The target was a DUF5133 domain-containing protein from Streptomyces, and the sequence used may represent a single domain of it. Its binding site lay mainly on helices, where nonpolar side chains sat among charged ones.

Target sequence: MIVPDPKVARTLLTRYATLRIAQSEGERPETARELQDVTYTLCVLMGTSDVGEAVAAADALLAPAGAVTTAGPGLFLAV

The binder was an antibody Fv with this starting sequence: VH: QVQLVQSGAEVKKPGASVKVSCKASGYTFTEFSIHWVRQAPGQGLEWMGYIYTGSGDTNYHQNFKDRVTMTRDTSISTAYMELSRLRSDDTAVYYCARSPGFPGVPMGLDPWGQGTTVTVSS VL: DIVMSQSPSSLSASVGDRVTITCKSSQSLYDSLWEDNYLAWYQQKPGKSPKLLIYWADKLYSGVPDRFSGSGSGTDFTLTISSLQPEDFATYYCQQYYSSYTFGQGTKLEIK

A model of the two together, with the target as the first chain:
Amino acid sequence: MIVPDPKVARTLLTRYATLRIAQSEGERPETARELQDVTYTLCVLMGTSDVGEAVAAADALLAPAGAVTTAGPGLFLAV
Amino acid sequence: QVQLVQSGAEVKKPGASVKVSCKASGYTFTEFSIHWVRQAPGQGLEWMGYIYTGSGDTNYHQNFKDRVTMTRDTSISTAYMELSRLRSDDTAVYYCARSPGFPGVPMGLDPWGQGTTVTVSS
Amino acid sequence: DIVMSQSPSSLSASVGDRVTITCKSSQSLYDSLWEDNYLAWYQQKPGKSPKLLIYWADKLYSGVPDRFSGSGSGTDFTLTISSLQPEDFATYYCQQYYSSYTFGQGTKLEIK
């Protein structure tokens, strides 16, 4: 099993977050289509059919081990 | 519309506790963290900690770790911050704010709630 | 905690002016692994909560007018408003999220 490229995962997760924000500000056909495409790609990359699992797996791949172990998710998020 | 709506103003005595609520709407509550930040009169913003609403995991700033508890109720999309053993220098506006990113892609804080004024009078 | 210092503390400007606000951190905010700076800018109007303008030092947040821009790296950062509008008078804060969260003291922008 090939480990996903962290830079690709970070790009997709960033795009997913920004599209979710844009969708919550007002539904647009372009935003909905782009979100569907990013969701599909993220799920394929992370090997799951559930976007929630794909997001969690991608995020776990990106978290620096040292930051997570010293202060947990909050300190890493605060960085 | 993405919105965080906080509970109303509180007046407390030293030694008491306060619990502020933050109700989210317009997005999937369990996807993102809720942070708590306070602003004392005439002063800057001070980060208190966050809760990851999906898991319930928390991270507190060291200055508050002994006195703060952050919780959530996913069934009503609501986060809570409780601060105990209040003292007069805890008088501030308390904000909740969403992190629209993730730990691996942090993006600052947006939106913020309207703020809850807590006054601790001796 | 990482100390954030803003300059100036206040300024006055006219509609249409180009405005620059600076922010300096006591430690580098640059993450060499991802090549990003963990610095955000916020706008706070009187009686209102802050609003996010810029994240990762130079990324415009969704819904923010493109007259706002951010630049800088490491310890030195700049927020620029390219053509000041009447609705832009507010207090502006920088904020690091490299280690914990720390905000600058704020810069009050007044419209002449």
């Amino acid at each position: 099993m090939i480990v996903p490229d962290p830079k690709v995962a970070r790009t997709l997760l960033t795009r997913y977050a920004t599209l979710r924000i844009a969708q919550s500000e007002g539904e647009r056909p372009e935003t909905a289509r782009e979100l569907q495409d990013v969701t599909y790609t993220l799920c394929v990359l992370m090997g799951t059919s559930d976007v929630g699992e794909a997001v969690a797996a991608a995020d776990a791949l990106l978290a620096p081990a040292g930051a997570v172990t010293t202060a947990g998710p909050g300190l890493f998020l605060a960085v | 519309q993405v919105q965080l709506v906080q509970s109303g103003a509180e007046v407390k005595k030293p030694g008491a506790s306060v619990k502020v609520s933050c109700k989210a709407s317009g997005y999937t509550f369990t996807e993102f963290s809720i942070h708590w930040v306070r602003q004392a009169p005439g002063q800057g913003l001070e980060w208190m900690g966050y809760i990851y609403t999906g898991s319930g995991d928390t991270n507190y700033h060291q200055n508050f770790k002994d006195r703060v508890t952050m919780t959530r109720d996913t069934s009503i999309s609501t986060a809570y911050m409780e601060l105990s053993r209040l003292r007069s220098d805890d008088t501030a506006v308390y904000y909740c704010a969403r992190s629209p990113g993730f730990p691996g892609v942090p993006m600052g804080l947006d939106p913020w709630g309207q703020g809850t004024t807590v006054t601790v009078s001796s | 905690d990482i100390v954030m210092s803003q300059s100036p503390s206040s300024l006055s400007a006219s509609v249409g002016d180009r405005v620059t606000i600076t922010c300096k951190s006591s430690q580098s905010l640059y993450d060499s692994l991802w090549e990003d700076n963990y610095l955000a800018w916020y706008q706070q109007k009187p009686g209102k909560s802050p609003k996010l303008l810029i994240y990762w030092a130079d990324k415009l947040y969704s819904g923010v007018p493109d007259r706002f821009s951010g630049s800088g790296s490491g310890t030195d950062f700049t927020l620029t408003i390219s053509s000041l509008q009447p609705e832009d008078f507010a207090t502006y804060y920088c904020q690091q999220y490299y280690s914990s969260y720390t905000f600058g003291q704020g810069t009050k922008l007044e419209i002449k």

Binder residues carry the prefix H: for the heavy chain or L: for the light chain, target residues have no prefix, and numbering is sequential along each chain. All structures and outcomes came from computation, and none was measured by experiment.

In the starting model, CDR-H3 lay against the target helix bearing R10, L13, T14, A17 and I21. H:E31 formed a salt bridge with R20, and L:D36 formed one with R10. Each variant was made from, and compared with, the best design up to that point, called the current lead.

## Variant 1: H:V105E

H:V105, in CDR-H3, packed against R10 and L13. The H:V105E mutant was predicted to bind far less avidly than the starting design and was discarded. It could not be placed reliably on the target, so its contacts were unknown. Although a glutamate might seem a natural partner for R10, burying a charge beside L13 probably cost more than any such pairing could repay.

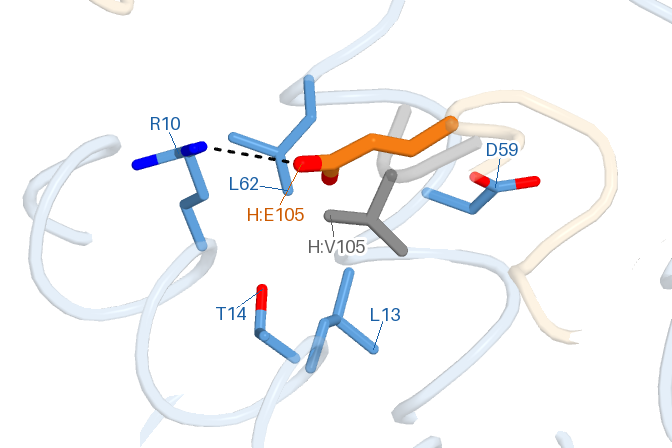
H:V105E is shown with the old side chain in gray, the new one in orange, and target residues R10, L13, T14, D59 and L62 in blue. In every panel, a dashed line is a polar contact in that particular model; the text goes by what most predictions agree on, which may be fewer bonds.

## Variant 2: H:R98M

H:R98, at the base of CDR-H3, only grazed I21. Versus the current lead, the H:R98M variant was predicted to be the weaker binder, and it was not kept. No dependable model of the complex emerged. An arginine at this position often braces CDR-H3, so the loss may have reflected the shape of the loop more than any direct contact.

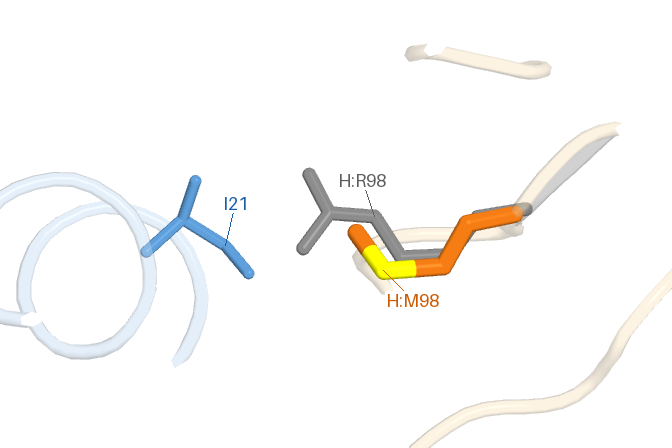
H:R98M is shown near target I21, with the old binder superimposed on the new pose.

## Variant 3: H:P100V

H:P100, also in CDR-H3, rested against I21. After H:P100V, modelled binding improved, and this variant became the current lead. The valine only brushed A17 and I21, the binder shifted, and L:S62 lost its hydrogen bond to E25. These contacts did not explain the gain. Possibly, removing the backbone constraint of proline let the loop settle more comfortably.

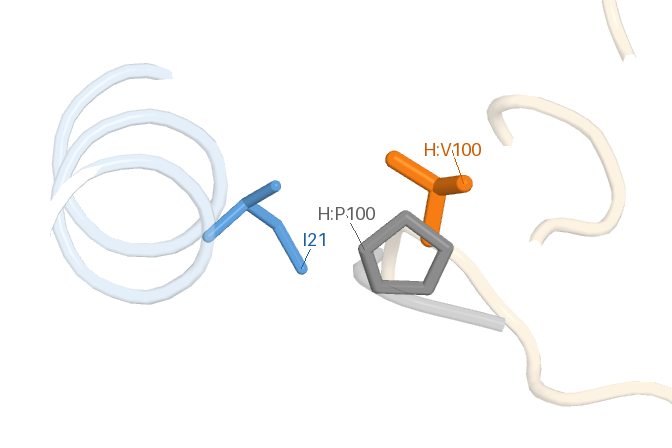
H:P100V is shown beside target I21.

## Variant 4: L:W34F

L:W34, in CDR-L1, lay on a patch formed by P6, K7, R10 and L62. With L:W34F made, recognition of the target was expected to improve, and the mutation joined H:P100V in the current lead. Phenylalanine covered the same patch, while the binder shifted and H:V100 came to pack against I21. Proline, leucine and the aliphatic stems of lysine and arginine offer a good surface for an aromatic ring, and the smaller ring may simply have fitted it better.

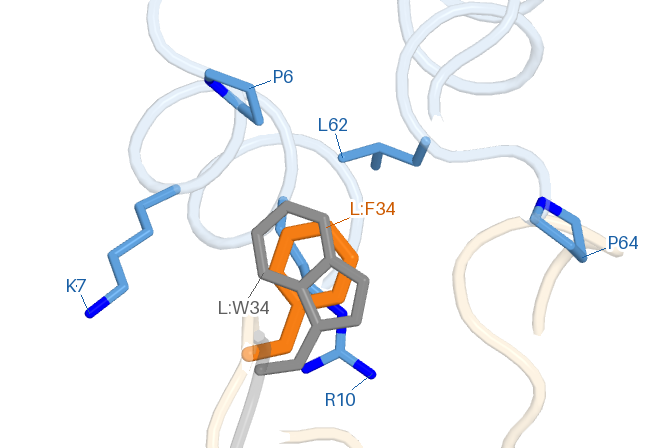
L:W34F is shown with target P6, K7, R10, L62 and P64.

## Variant 5: H:E31Y + L:F34K

H:E31, in CDR-H1, made a hydrogen bond to Y16 and a salt bridge with R20, while L:F34 covered P6, K7, R10 and L62. For H:E31Y + L:F34K, binding was expected to decrease sharply relative to the current lead, and both mutations were dropped.

The tyrosine found no lasting partner. The lysine still touched R10 and L62 and hydrogen-bonded to the L62 backbone, but it left P6 and K7. The binder moved, and a hydrogen bond from L:Y38 to R10 disappeared. Losing the salt bridge and adding a positive charge near R10 could each have hurt, but their effects could not be separated.

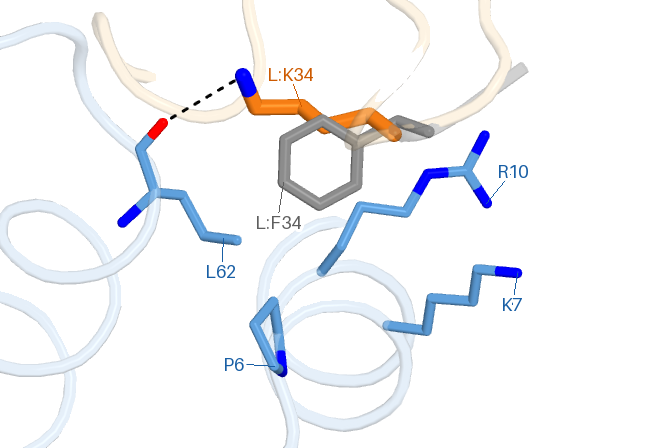
L:F34K is shown with target P6, K7, R10 and L62.

## Variant 6: L:S100G

L:S100, in CDR-L3, had no persistent contact with the target. Evaluation of L:S100G predicted essentially unchanged binding, so the serine stayed. Glycine was equally uninvolved, although L:D36 gained packing against R10. This side chain apparently contributed little to the interface.

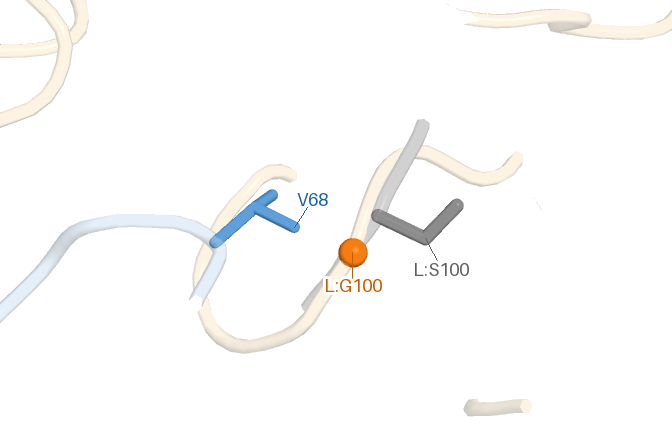
L:S100G is shown with target V68.

## Variant 7: H:F32N

H:F32, in CDR-H1, packed against I21. The H:F32N mutant was predicted to bind less avidly than the current lead and was set aside. Asparagine did not engage the target, and the binder shifted. H:V2 left S24, H:V100 lost its packing on I21, and H:E31 lost its hydrogen bond to Y16. New contacts with S24, T69 and A71 evidently did not compensate. A small polar amide was probably a poor substitute for a ring lying against isoleucine.

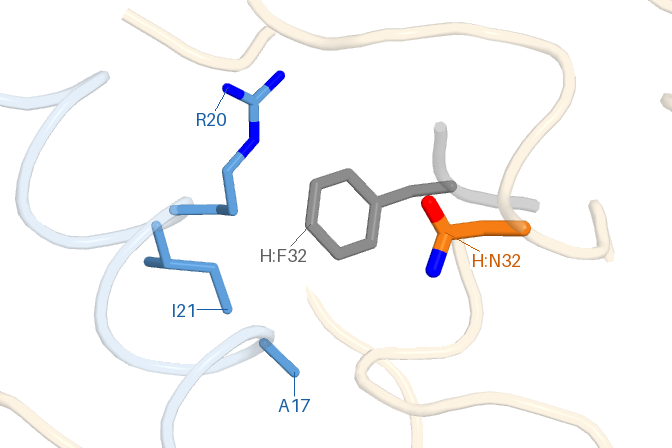
H:F32N is shown with target A17, R20 and I21.

## Variant 8: H:F32M

H:F32M replaced the same ring on I21 with a flexible nonpolar chain. Versus the current lead, this variant was computed to be the weaker binder, and phenylalanine was retained. Methionine also failed to hold a contact, the binder moved, and H:V2 again left S24. Together with the asparagine result, this suggested that the position needed the shape of the ring as well as its hydrophobicity.

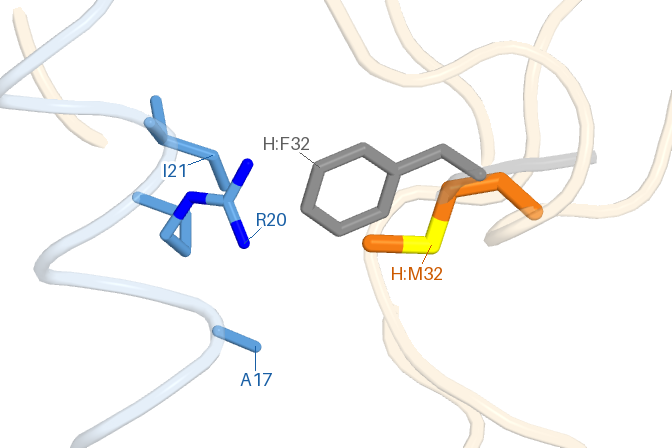
H:F32M is shown with target A17, R20 and I21.

## Variant 9: L:W56K

L:W56, in CDR-L2, lay against R10 and T14. After L:W56K, predicted binding deteriorated, and the current lead stood. The packing was lost, the binder shifted, and the lysine placed its positive charge near R10. An indole ring is a favorable neighbor for arginine, so the mutation probably exchanged an attraction for a repulsion.

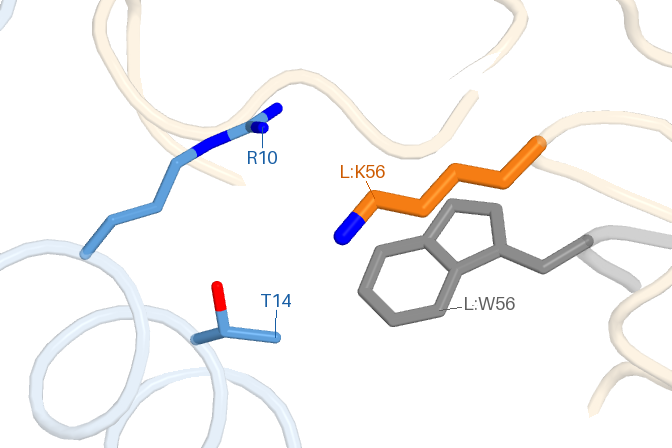
L:W56K is shown with target R10 and T14.

## Variant 10: H:F32T + H:F102T

H:F32 touched I21, and H:F102, in CDR-H3, sat among L13, Y16, A17 and V55. With H:F32T + H:F102T made, recognition of the target was expected to deteriorate greatly, and neither mutation was kept.

H:T32 made no stable contact. H:T102 still reached L13 and V55 and hydrogen-bonded to D59, but it no longer covered Y16 or A17. In the shifted complex, L:S62 regained its bond to E25, while H:V105 lost its packing on R10. Threonine was probably too small and polar to replace rings on these nonpolar surfaces. Because other substitutions of H:F32 were already unfavorable, the share due to H:F102T remained unknown.

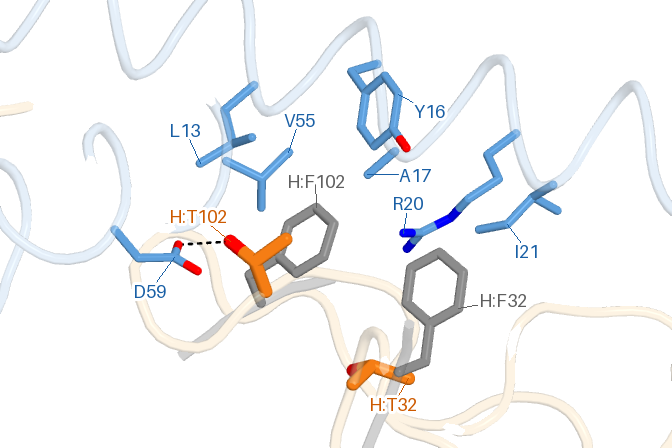
H:F32T + H:F102T is shown with target L13, Y16, A17, R20, I21, V55 and D59.

## Variant 11: H:P103D

In the current lead, H:P103 of CDR-H3 made only glancing contact with D59. For H:P103D, binding was expected to stay about level, and the proline remained. The aspartate formed a hydrogen bond to D59 through its backbone but also brought like charges together. The two effects may have roughly cancelled.

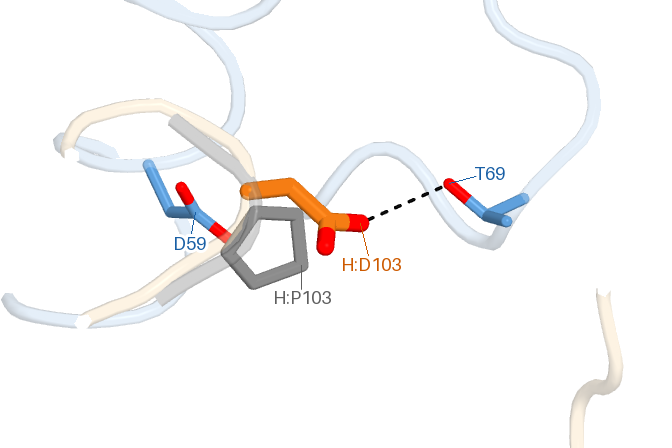
H:P103D is shown with target D59 and T69.

## Variant 12: L:E35D

L:E35, in CDR-L1, had no regular partner on the target. Assessment of L:E35D predicted little change in binding, and the mutation was not adopted. Aspartate found no partner either. Shortening an unengaged side chain while preserving its charge presumably made little difference to the target.

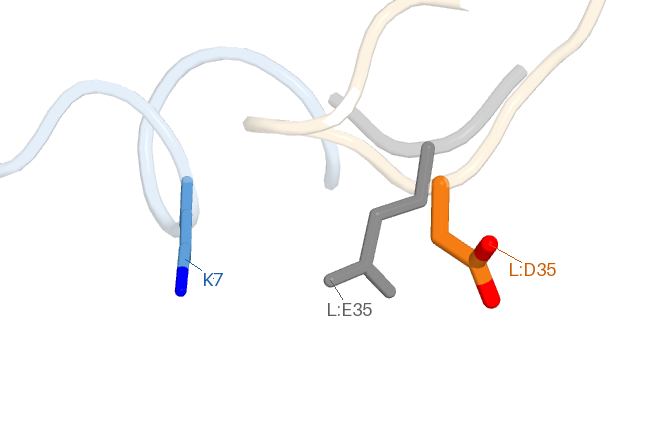
L:E35D is shown with target K7.

## Variant 13: L:F34L

L:F34 spanned P6, K7, R10 and L62. The L:F34L mutant was predicted to bind less avidly than the current lead and was rejected. Leucine reached only R10, and L:Y38 lost its hydrogen bond to that arginine. Both tryptophan and phenylalanine had covered the whole patch, which suggested that a broad, flat ring suited it better than a branched aliphatic group.

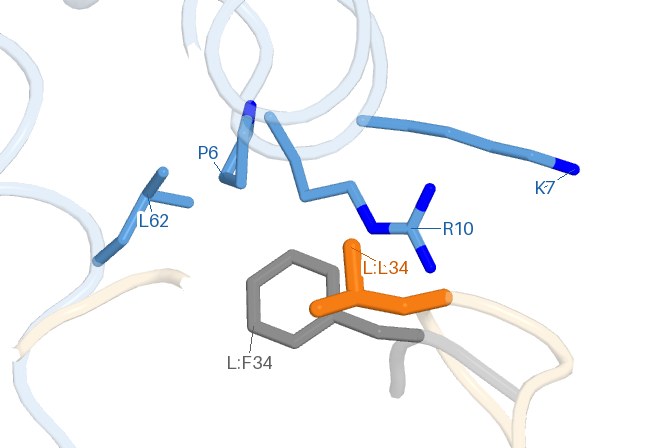
L:F34L is shown with target P6, K7, R10 and L62.

## Variant 14: H:S33N

H:S33, in CDR-H1, made no sustained contact with the target. Versus the current lead, the H:S33N variant was predicted to be about as good a binder, and it was not carried forward. Asparagine also stayed clear of the target, and H:V100 lost its packing on I21 at no apparent cost. Unlike its neighbor H:F32, this residue seemed to lie outside the working interface.

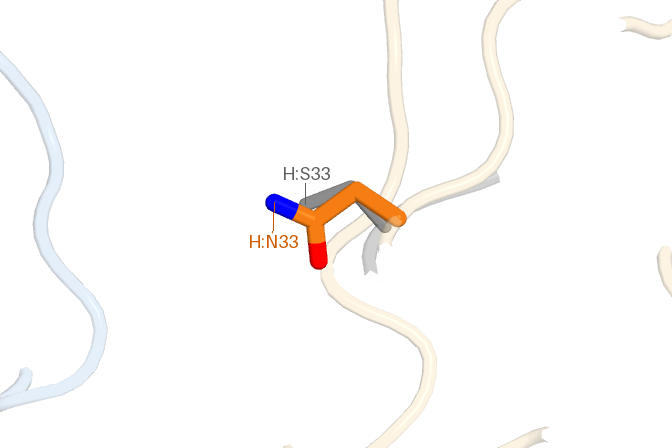
H:S33N is shown with no target residue near enough to be drawn.

## Variant 15: L:Y38H

L:Y38, in CDR-L1, hydrogen-bonded to R10. After L:Y38H, modelled binding remained comparable, and the tyrosine was kept. Histidine scarcely reached R10, and H:V100 lost its packing on I21. However, H:Y50 and H:D57 now touched V68, and H:Y52 touched T70. These contacts with the target's loop may have offset the missing hydrogen bond.

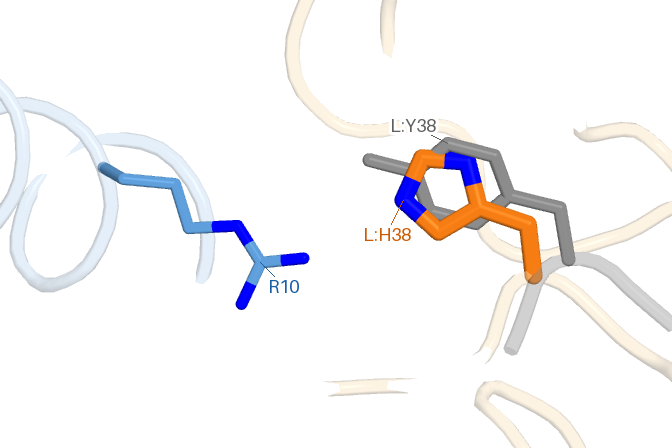
L:Y38H is shown beside target R10.

## Variant 16: H:Y52R + H:N59Y

Neither H:Y52 nor H:N59, both in CDR-H2, consistently touched the target. With H:Y52R + H:N59Y made, recognition was expected to improve, and the variant became the current lead.

The arginine formed a salt bridge with target D59 and a hydrogen bond to the backbone of A63. The tyrosine lay along G66, A67 and V68, where small side chains leave room for a ring to approach. H:Y50 and H:P103 gained hydrogen bonds to the backbones of V68 and T70, respectively, and H:F102 gained packing on D59, although H:V100 lost its own on I21. The benefit probably came from extending the interface onto the target's loop, but neither mutation was tested alone.

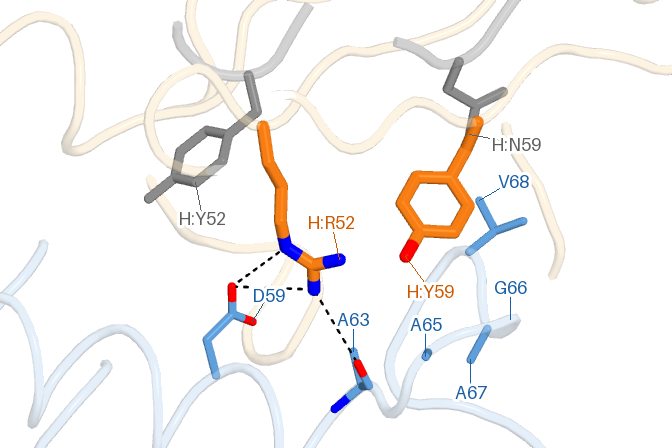
H:Y52R + H:N59Y is shown with target D59, A63, A65, G66, A67 and V68.

## Variant 17: H:V100A + L:F34M

H:V100 now only skimmed A17 and I21, while L:F34 still covered P6, K7, R10 and L62. For H:V100A + L:F34M, binding was expected to decrease relative to the current lead, and the pair was discarded.

Alanine kept the faint contacts of valine, whereas methionine packed only against R10. L:E35 gained a salt bridge with K7, but packing was lost between H:Y59 and V68, H:F102 and D59, and H:V105 and T14. The resemblance to L:F34L pointed to the missing ring as a likely cause, although the alanine may also have contributed.

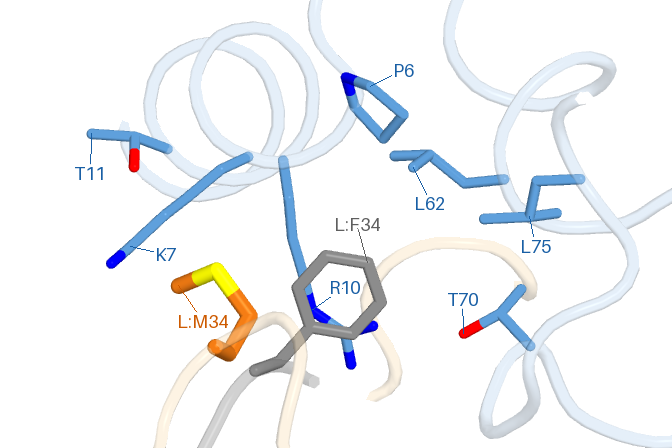
L:F34M is shown with target P6, K7, R10, T11, L62, T70 and L75.

## The final design and its lessons

The best design was variant 16, which carried H:Y52R + H:N59Y + H:P100V + L:W34F. It was predicted to bind far better than the starting design, and its interface was modelled with moderate confidence.

Final sequence: VH: QVQLVQSGAEVKKPGASVKVSCKASGYTFTEFSIHWVRQAPGQGLEWMGYIRTGSGDTYYHQNFKDRVTMTRDTSISTAYMELSRLRSDDTAVYYCARSVGFPGVPMGLDPWGQGTTVTVSS VL: DIVMSQSPSSLSASVGDRVTITCKSSQSLYDSLFEDNYLAWYQQKPGKSPKLLIYWADKLYSGVPDRFSGSGSGTDFTLTISSLQPEDFATYYCQQYYSSYTFGQGTKLEIK

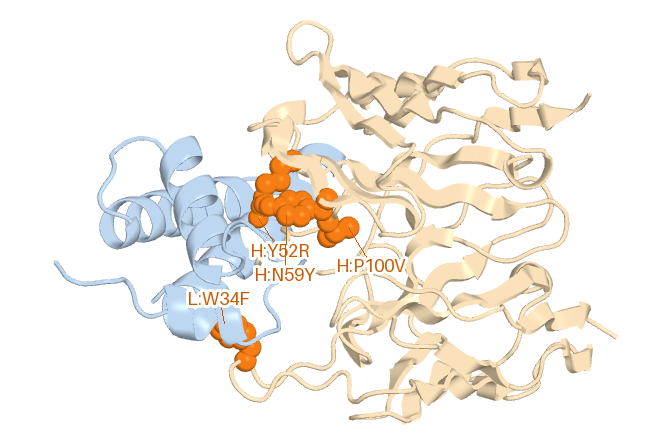
The whole final complex is shown with the target in pale blue, the binder in pale orange, and side chains that differ from the start as orange spheres.

Along the target's first helix, the predictions favored aromatic and other nonpolar side chains: H:F32 on A17, R20 and I21, H:F102 among L13, Y16, A17 and nearby V55, and H:V105 on R10, L13 and T14. Around R10 they favored the rings of L:W56 and L:F34, with phenylalanine preferred to both tryptophan and leucine at the latter position. Valine was preferred to proline at H:100, although it made little contact.

Charges appeared best placed opposite a complementary partner, as with H:E31 at R20, L:D36 at R10 and H:R52 at D59. The predictions also favored H:R52 and H:Y59 as a pair, which engaged the target's loop from A63 to V68. Modest changes at the unengaged positions H:33, L:35 and L:100 offered no predicted gain.

The predictions argued against charged side chains at H:105 or L:56, against methionine in place of H:R98, and against trading the rings at H:32 and L:34 for polar or aliphatic groups. Overall, they favored a binder that laid rings on the helical face, paired with the charges around it, and reached the adjoining loop through CDR-H2.